# Tuning an antibody Fv against a cadherin-like domain

The target was a dystroglycan-type cadherin-like domain-containing protein from Bacillota.

Target sequence: MEKIEFISNDDKQLFENKGEPPVCEAPDETQPAYIGIPFSIDIIISDPDGEITEVEVVNFPPWASLNMLTELPAADAIASISGSPGPDDEGFYDMSIVATDNDGNQTTSSLKIKVTDYGFSDDPPGVA

Starting Fv (each chain numbered sequentially, with heavy residues prefixed H:, light residues L: and target residues left bare): VH: EVQLVESGGGLVQPGGSLRLSCAASGFTFSKYYMTWVRQAPGKGLEWVSVIYLRDYRYYADSVKGRFTISRHNSKNTLFLQMNSLRAEDTAVYYCARNDNVKGMDVWGQGTTVTVSS VL: DIQMTQSPSSLSASVGDRVTITCRASQSIDGFLNWYQQKPGKAPKLLIFAANHLQTGAPSRFSGSGSGTDFTLTISSLQPEDFATYYCQQYLGSLSWTFGQGTKLEIK

A model of the two together, with the target as the first chain:
Amino acid sequence: MEKIEFISNDDKQLFENKGEPPVCEAPDETQPAYIGIPFSIDIIISDPDGEITEVEVVNFPPWASLNMLTELPAADAIASISGSPGPDDEGFYDMSIVATDNDGNQTTSSLKIKVTDYGFSDDPPGVA
Amino acid sequence: EVQLVESGGGLVQPGGSLRLSCAASGFTFSKYYMTWVRQAPGKGLEWVSVIYLRDYRYYADSVKGRFTISRHNSKNTLFLQMNSLRAEDTAVYYCARNDNVKGMDVWGQGTTVTVSS
Amino acid sequence: DIQMTQSPSSLSASVGDRVTITCRASQSIDGFLNWYQQKPGKAPKLLIFAANHLQTGAPSRFSGSGSGTDFTLTISSLQPEDFATYYCQQYLGSLSWTFGQGTKLEIK
Repeated sequence: MEKIEFISNDDKQLFENKGEPPVCEAPDETQPAYIGIPFSIDIIISDPDGEITEVEVVNFPPWASLNMLTELPAADAIASISGSPGPDDEGFYDMSIVATDNDGNQTTSSLKIKVTDYGFSDDPPGVA
Repeated sequence: EVQLVESGGGLVQPGGSLRLSCAASGFTFSKYYMTWVRQAPGKGLEWVSVIYLRDYRYYADSVKGRFTISRHNSKNTLFLQMNSLRAEDTAVYYCARNDNVKGMDVWGQGTTVTVSS
Repeated sequence: DIQMTQSPSSLSASVGDRVTITCRASQSIDGFLNWYQQKPGKAPKLLIFAANHLQTGAPSRFSGSGSGTDFTLTISSLQPEDFATYYCQQYLGSLSWTFGQGTKLEIK
């Protein structure tokens, strides 16, 4: 569980609707990952009229972790999602990246990863 | 064939400007982060800048405020606008595509920038 | 920033020799390390990715090993076309990608 800032149920009632929500940019396409090979992707998060105070990932793959490359709070932040899938991690993962700004607005973005064996991709004569 | 071809290098005086281009082919350009790396004469490789899928951009401290990376996805072209050039910006400039698994897996041939009085 | 230090800075070897080049990171980069080969007047070319995975088209005499902070590139039997400069590069996180200073390999 990775919470950078604590928010209670009562805090939700104190927030007024303000400005624009955060923008979280993740690729739409399923990202390939491979057993035994390190994977890393950077997710750009920005707030048009304020600061990002919290970033959380829901449905995290068991082989991955979140590393904030930007100290929060910040108007622009980079979150790195990385890990090394093991042999039992083959499959499809659809995680949610939830960003919260200083006004309590939230944005949720999907990040999809498919883990397979590396040795099944390609080769040769037609590659060139 | 996956290819990257840089152009726009040349001789320029200190304080001048140049715009480098990188033409991409053989892959879906809009799905890759793109990177500029430079190499001063007789020196090693130095990362310059990266641009993410759309608009987010990051720069080495040595070029912040002077260089602007950009991309035109429908033309499969990456750019580097270089302003307020200094002698220490003299280098061969390479573009490279960034893959989440392999890092910078395809590089262009480079274009040479010389900043000299 | 993560500093990458290569050793040696240069070396000379004969065709057929086994050659080893090392790269150290100032902090753990797990397996996020690439090796590049650069011949004079040419662009760098990816040789090894993820510390120990040979790039398609690279000769099988090249191998990589290591994780964490200490990494090694090995050429099992040096060939004349292996005359080049070799760079390691960490790619853990996108804000501080750094290269080693390079190792120039000269054939005797």

All structures and binding changes described here were computed, and none was measured.

## Trial 1: L:L95Y

L:L95, in CDR-L3, lay against the target's L69 and I78. What L:L95Y did to predicted binding was weaken it, so the starting design remained the running best.

The mutant could not be placed reliably on the target. A bulkier, more polar ring may have fitted this aliphatic patch less easily in the starting loop, though there were no new contacts to check that against.

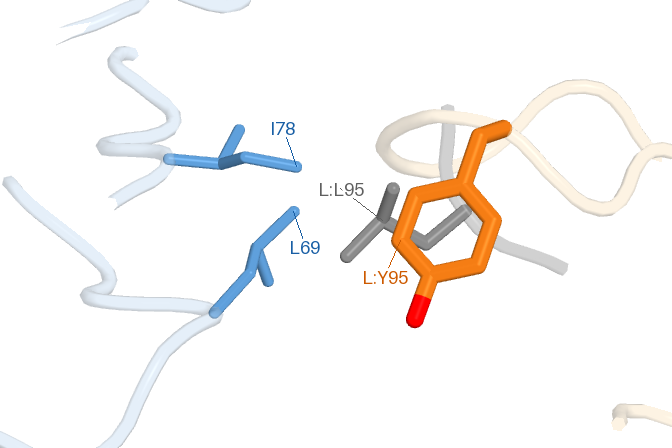
L:L95Y beside target L69 and I78, with the old side chain gray, the new one orange and target residues blue. Here and below, any dashes link polar atoms that lie close in one sampled model; only those that persist from model to model count as bonds in the text.

## Trial 2: H:Y56R, L:F49A and L:G93S

H:Y56, in CDR-H2, rested on E25 and I44 and hydrogen-bonded to S46. The framework residue L:F49 leaned on Y118, while L:G93 in CDR-L3 only grazed D42 and L69. Incorporating the three mutations reduced predicted affinity, and they were dropped.

Again no trustworthy pose emerged. Stripping the ring that met Y118 was a plausible cost, as was putting a long, charged side chain beside I44, but their effects could not be separated.

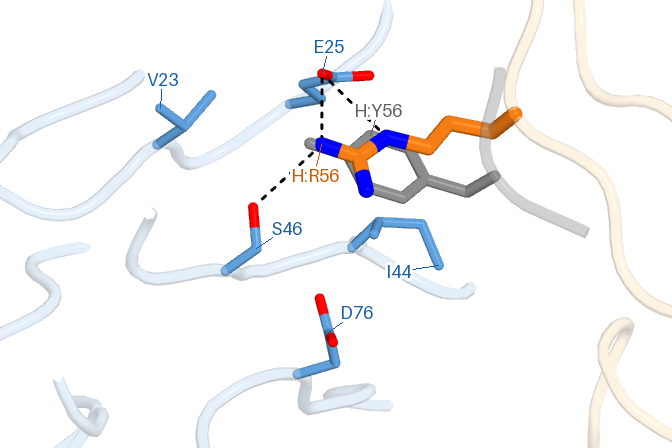
H:Y56R with target V23, E25, I44, S46 and D76.

## Trial 3: H:Y33L, L:L92M and L:G93S

H:Y33, in CDR-H1, hydrogen-bonded to the backbone of D42. In CDR-L3, L:L92 had no persistent contact, and L:G93 just brushed D42 and L69. In silico, this set raised affinity for the target, and it became the running best.

None of the new residues held a steady contact, although H:Y56 now reached D76. The contacts did little to explain the gain, which may have come from a shift in loop shape. They did show that the hydrogen bond from H:Y33 could be spared in this combination.

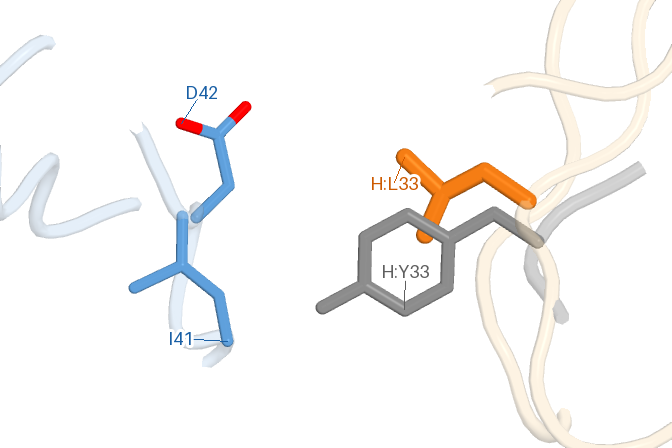
H:Y33L near target I41 and D42.

## Trial 4: L:L95D

This mutation put a carboxylate where L:L95 covered L69 and I78. Swapping in L:L95D left the Fv a much weaker predicted binder, and the leucine stayed.

The complex had no dependable pose. Aspartate is short and costly to remove from water, and two aliphatic neighbours offer it nothing in return. The target's generally acidic character probably made matters worse.

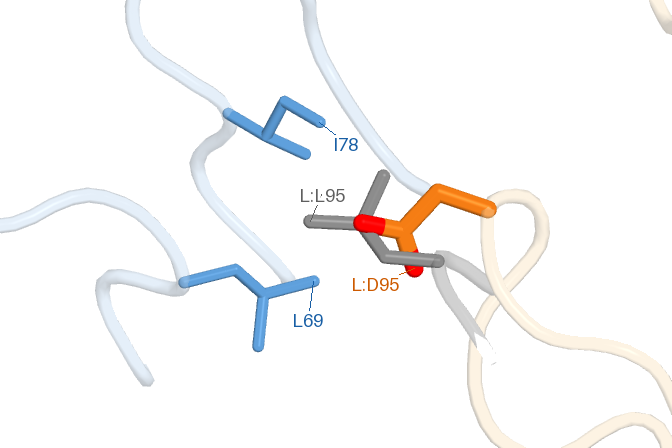
L:L95D beside target L69 and I78.

## Trial 5: L:F32V

L:F32, in CDR-L1, spread across P38, F39, S40 and S82. Introduced into the running best, L:F32V produced a large loss in computed binding and was discarded.

The valine variant found no convincing placement. Since this was a single mutation, the loss belonged to this position. Valine is hydrophobic too, so the likely requirement was the reach and flat face of the ring.

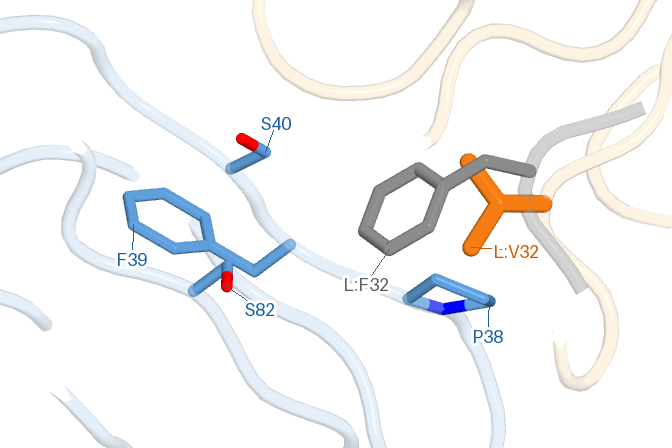
L:F32V with target P38, F39, S40 and S82.

## Trial 6: H:R54K, L:H53F and L:L95Y

H:R54 in CDR-H2 lay along E25, L:H53 in CDR-L2 touched I37, and L:L95 sat on L69 and I78. For these three together, the predicted binding verdict was neutral, and the running best was unchanged.

H:K54 only skimmed E25, while L:F53 and L:Y95 kept their predecessors' partners. Tyrosine could therefore occupy the L69 and I78 patch in this background, unlike in trial 1. The swaps may each have mattered little, or small gains and losses may have cancelled.

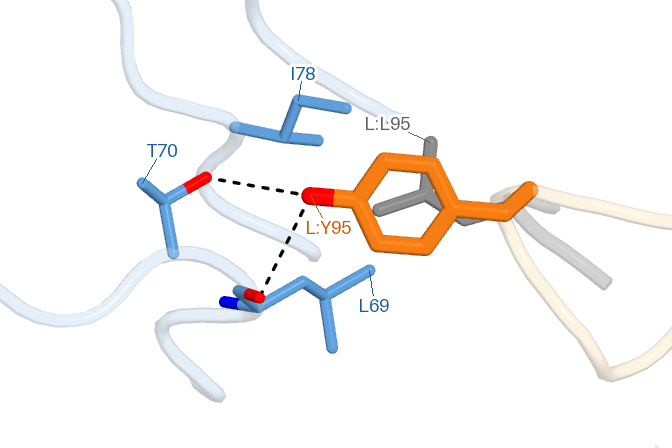
L:L95Y with target L69, T70 and I78.

## Trial 7: H:R54K and H:Y56S

Both mutations fell in CDR-H2, where H:R54 met E25 and the ring of H:Y56 by now lay across I44, D76 and I78. What the pair did to modelled binding was strengthen it, and both were carried forward.

H:K54 packed against E25 and hydrogen-bonded to it through its own backbone. H:S56 added another hydrogen bond to E25 while still touching I44. Nearby, H:L53 picked up packing on P27, and H:Y58 on I44. The smaller serine probably let the loop settle closer around the glutamate, though neither mutation was tested alone.

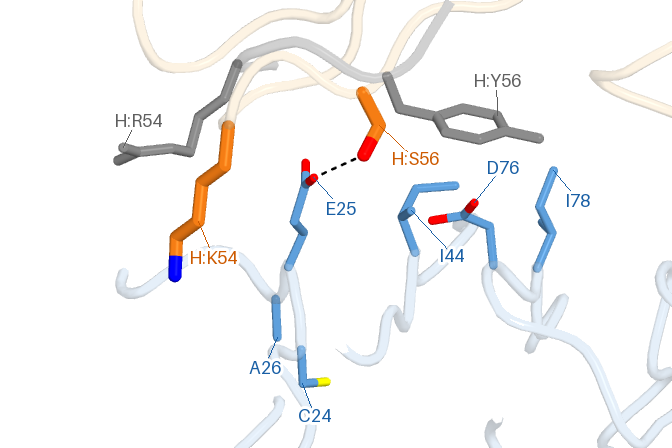
H:Y56S and H:R54K with target C24, E25, A26, I44, D76 and I78.

## Trial 8: H:K54L, L:M92F and L:S94A

H:K54 held its packing and backbone hydrogen bond with E25. In CDR-L3, L:M92 lightly touched S40, and L:S94 hydrogen-bonded to D42. Incorporating these mutations sharply reduced predicted affinity, so none was kept.

No reliable pose was obtained. The set removed a positive charge beside E25 and a hydroxyl beside D42, which may have left both acids poorly partnered. The rigid ring at L:92 could also have disturbed its loop.

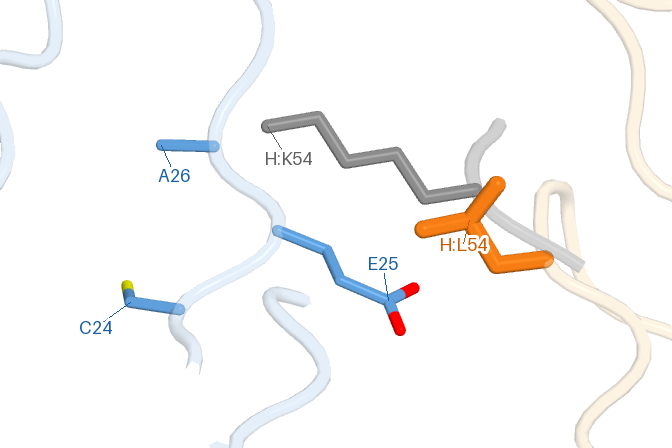
H:K54L near target C24, E25 and A26.

## Trial 9: H:R57S

H:R57 belonged to CDR-H2 but had no lasting contact with the target. In silico, H:R57S raised affinity, and it joined the running best.

The serine made no steady contact either, so the interface offered no direct explanation. Sitting between H:S56 and H:Y58, it may have changed how those two were presented.

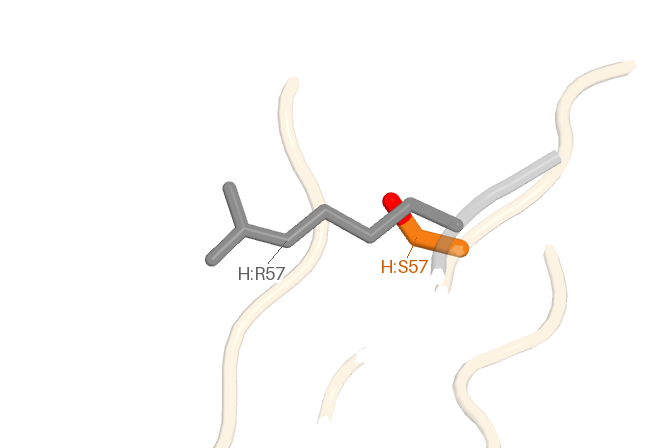
H:R57S, with no target residue close enough to be drawn.

## Trial 10: H:L33P, L:T56N and L:L95Y

Neither H:L33 in CDR-H1 nor L:T56 in CDR-L2 consistently touched the target, and L:L95 now rested only on I78. Swapping in all three left the Fv a stronger predicted binder, which became the running best.

H:P33 and L:N56 also lacked steady contacts, and L:Y95 took over the packing on I78. Proline may have stiffened CDR-H1, but the contacts did not reveal the source of the gain. L:L95Y had now appeared in a loss, a tie and a gain, so it seemed tolerated in some settings without being demonstrably helpful itself.

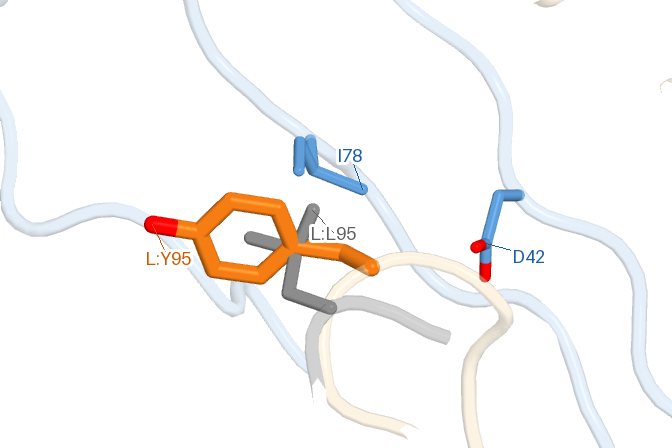
L:L95Y with target D42 and I78.

## Trial 11: L:W97T

L:W97, at the end of CDR-L3, made no regular contact with the target. Introduced into the running best, L:W97T produced a gain in computed binding and was retained.

Threonine did not engage the target either, making the effect presumably indirect. This position usually lies near the junction of the two variable domains, where removing a large indole could let the surrounding loops adjust.

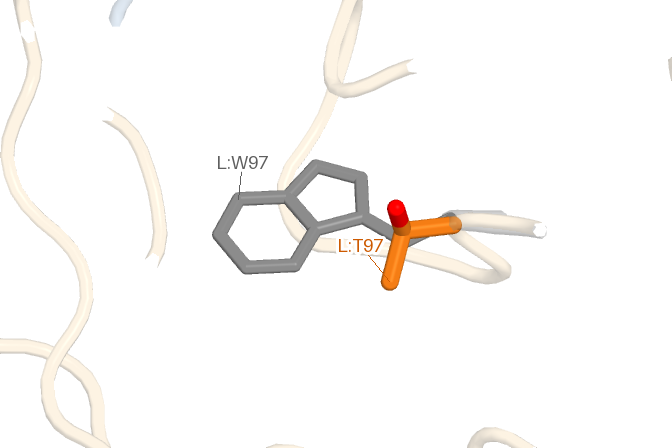
L:W97T, with no target residue near enough to show.

## Trial 12: H:K102W, L:F32P and L:S94L

H:K102, in CDR-H3, just grazed Y118. L:F32 covered P38, F39, S40 and S82, and the backbone of L:S94 hydrogen-bonded to D42. The predicted binding verdict on this trio was strongly unfavorable, and the running best stood.

The Fv adopted a different pose. H:W102 lay on I37, Y118 and G119, L:P32 on Y34 and Y118, and L:L94 on Y118 and P124. These new hydrophobic contacts apparently could not replace the original arrangement. Losing the L:F32 ring was a natural suspect after trial 5, although the other mutations may have contributed.

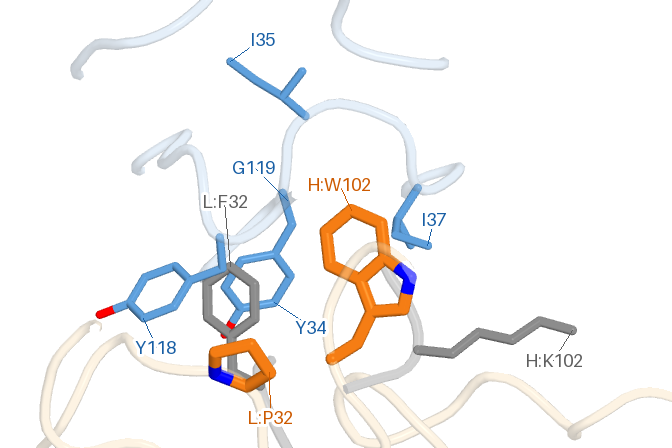
L:F32P and H:K102W with target Y34, I35, I37, Y118 and G119, the old binder laid onto the new pose.

## Trial 13: H:S56P, L:G31F and L:F32I

H:S56 hydrogen-bonded to E25 and touched I44. In CDR-L1, L:G31 was in marginal contact with P38, next to the broad footprint of L:F32. What these mutations did to predicted binding was weaken it greatly, and they were set aside.

H:P56 still lay against E25 and I44 but lost the hydrogen bond. L:F31 and L:I32 each packed only on P38, giving up the ring's contacts with F39, S40 and S82. Moving the aromatic along by one residue thus failed to restore the footprint, and the missing bond to E25 probably added to the cost.

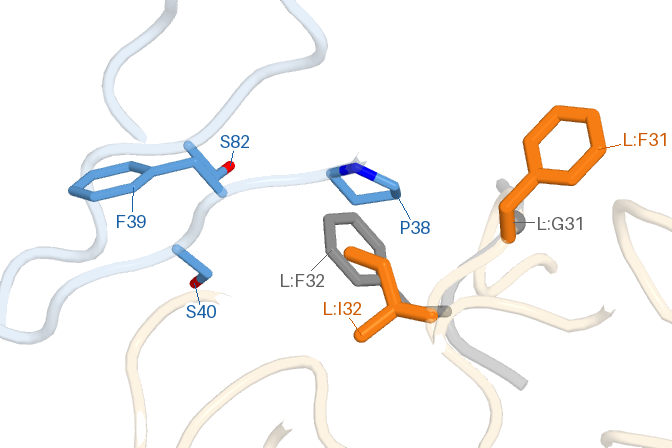
L:F32I and L:G31F with target P38, F39, S40 and S82.

## Trial 14: H:N100S and L:S94Q

H:N100, in CDR-H3, hydrogen-bonded to Q31, packed on F39 and I41, and paired backbone to backbone with S40. L:S94 bonded to D42 through its backbone. Incorporating the two mutations left predicted affinity about the same, so the running best was kept.

H:S100 lost Q31 and I41, but retained F39 and the backbone pairing and added a hydrogen bond to the S40 backbone. L:Q94 kept its backbone bond, packed on D42, and bonded to the backbones of S40 and D42. Further hydrogen bonds appeared from H:K54 to the C24 backbone and from the L:Y95 backbone to D42. These additions may simply have offset the losses and the cost of desolvating polar groups.

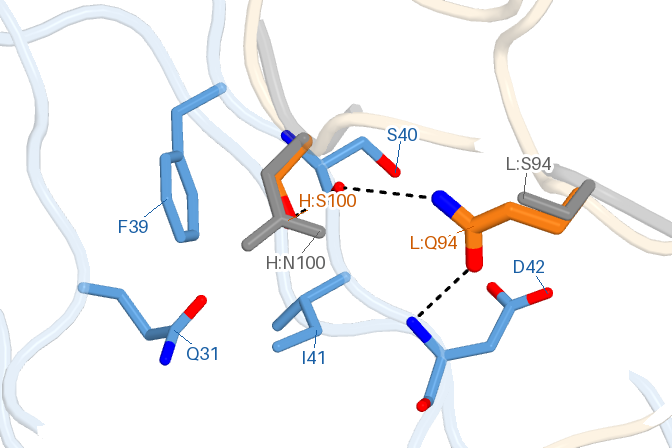
H:N100S and L:S94Q with target Q31, F39, S40, I41 and D42.

## The final design and what the target favored

The best design was the one from trial 11. It carried H:Y33P, H:R54K, H:Y56S, H:R57S, L:T56N, L:L92M, L:G93S, L:L95Y and L:W97T. It had a confidently modelled interface and was predicted to bind far better than the start.

Final sequence: VH: EVQLVESGGGLVQPGGSLRLSCAASGFTFSKYPMTWVRQAPGKGLEWVSVIYLKDSSYYADSVKGRFTISRHNSKNTLFLQMNSLRAEDTAVYYCARNDNVKGMDVWGQGTTVTVSS VL: DIQMTQSPSSLSASVGDRVTITCRASQSIDGFLNWYQQKPGKAPKLLIFAANHLQNGAPSRFSGSGSGTDFTLTISSLQPEDFATYYCQQYMSSYSTTFGQGTKLEIK

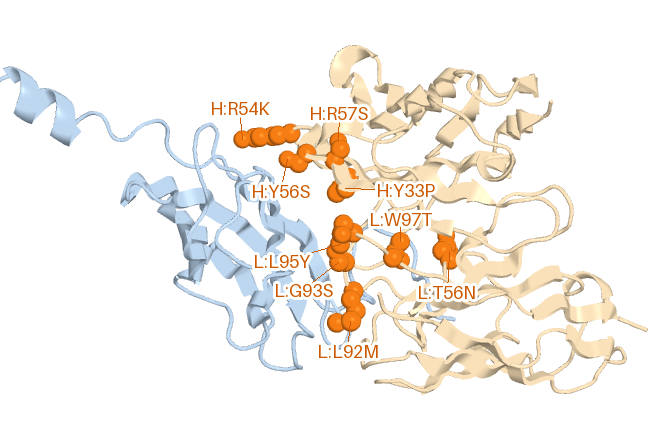
The final complex, with the target pale blue, the binder pale orange and side chains differing from the start shown as orange spheres.

The predictions most clearly favored a broad aromatic at L:32, lying over P38, F39, S40 and S82. Every design that replaced this phenylalanine fared far worse. Around it, L:A50 met P38, L:H53 met I37, L:F49 met Y118 and H:V101 met Y34, though these were not tested individually. Near I78, L:95 suited a sizeable uncharged side chain, either leucine or, in the right background, tyrosine.

The target's acids favored polar or basic partners. H:K54 and the small hydroxyl of H:S56 engaged E25, and H:K31 formed a salt bridge with E29. H:Y52, L:S93 and the backbone of L:S94 hydrogen-bonded to D42. Between these sites, H:L53 covered P27 and H:Y58 covered I44 and I78, while H:N100 bonded to Q31 and, along with the L:M92 backbone, to S40.

Away from direct contact, the predictions preferred smaller residues at H:57 and L:97. They argued against shrinking L:F32, placing an acid at L:95, and combinations that traded polar partners of E25 and D42 for hydrophobic ones.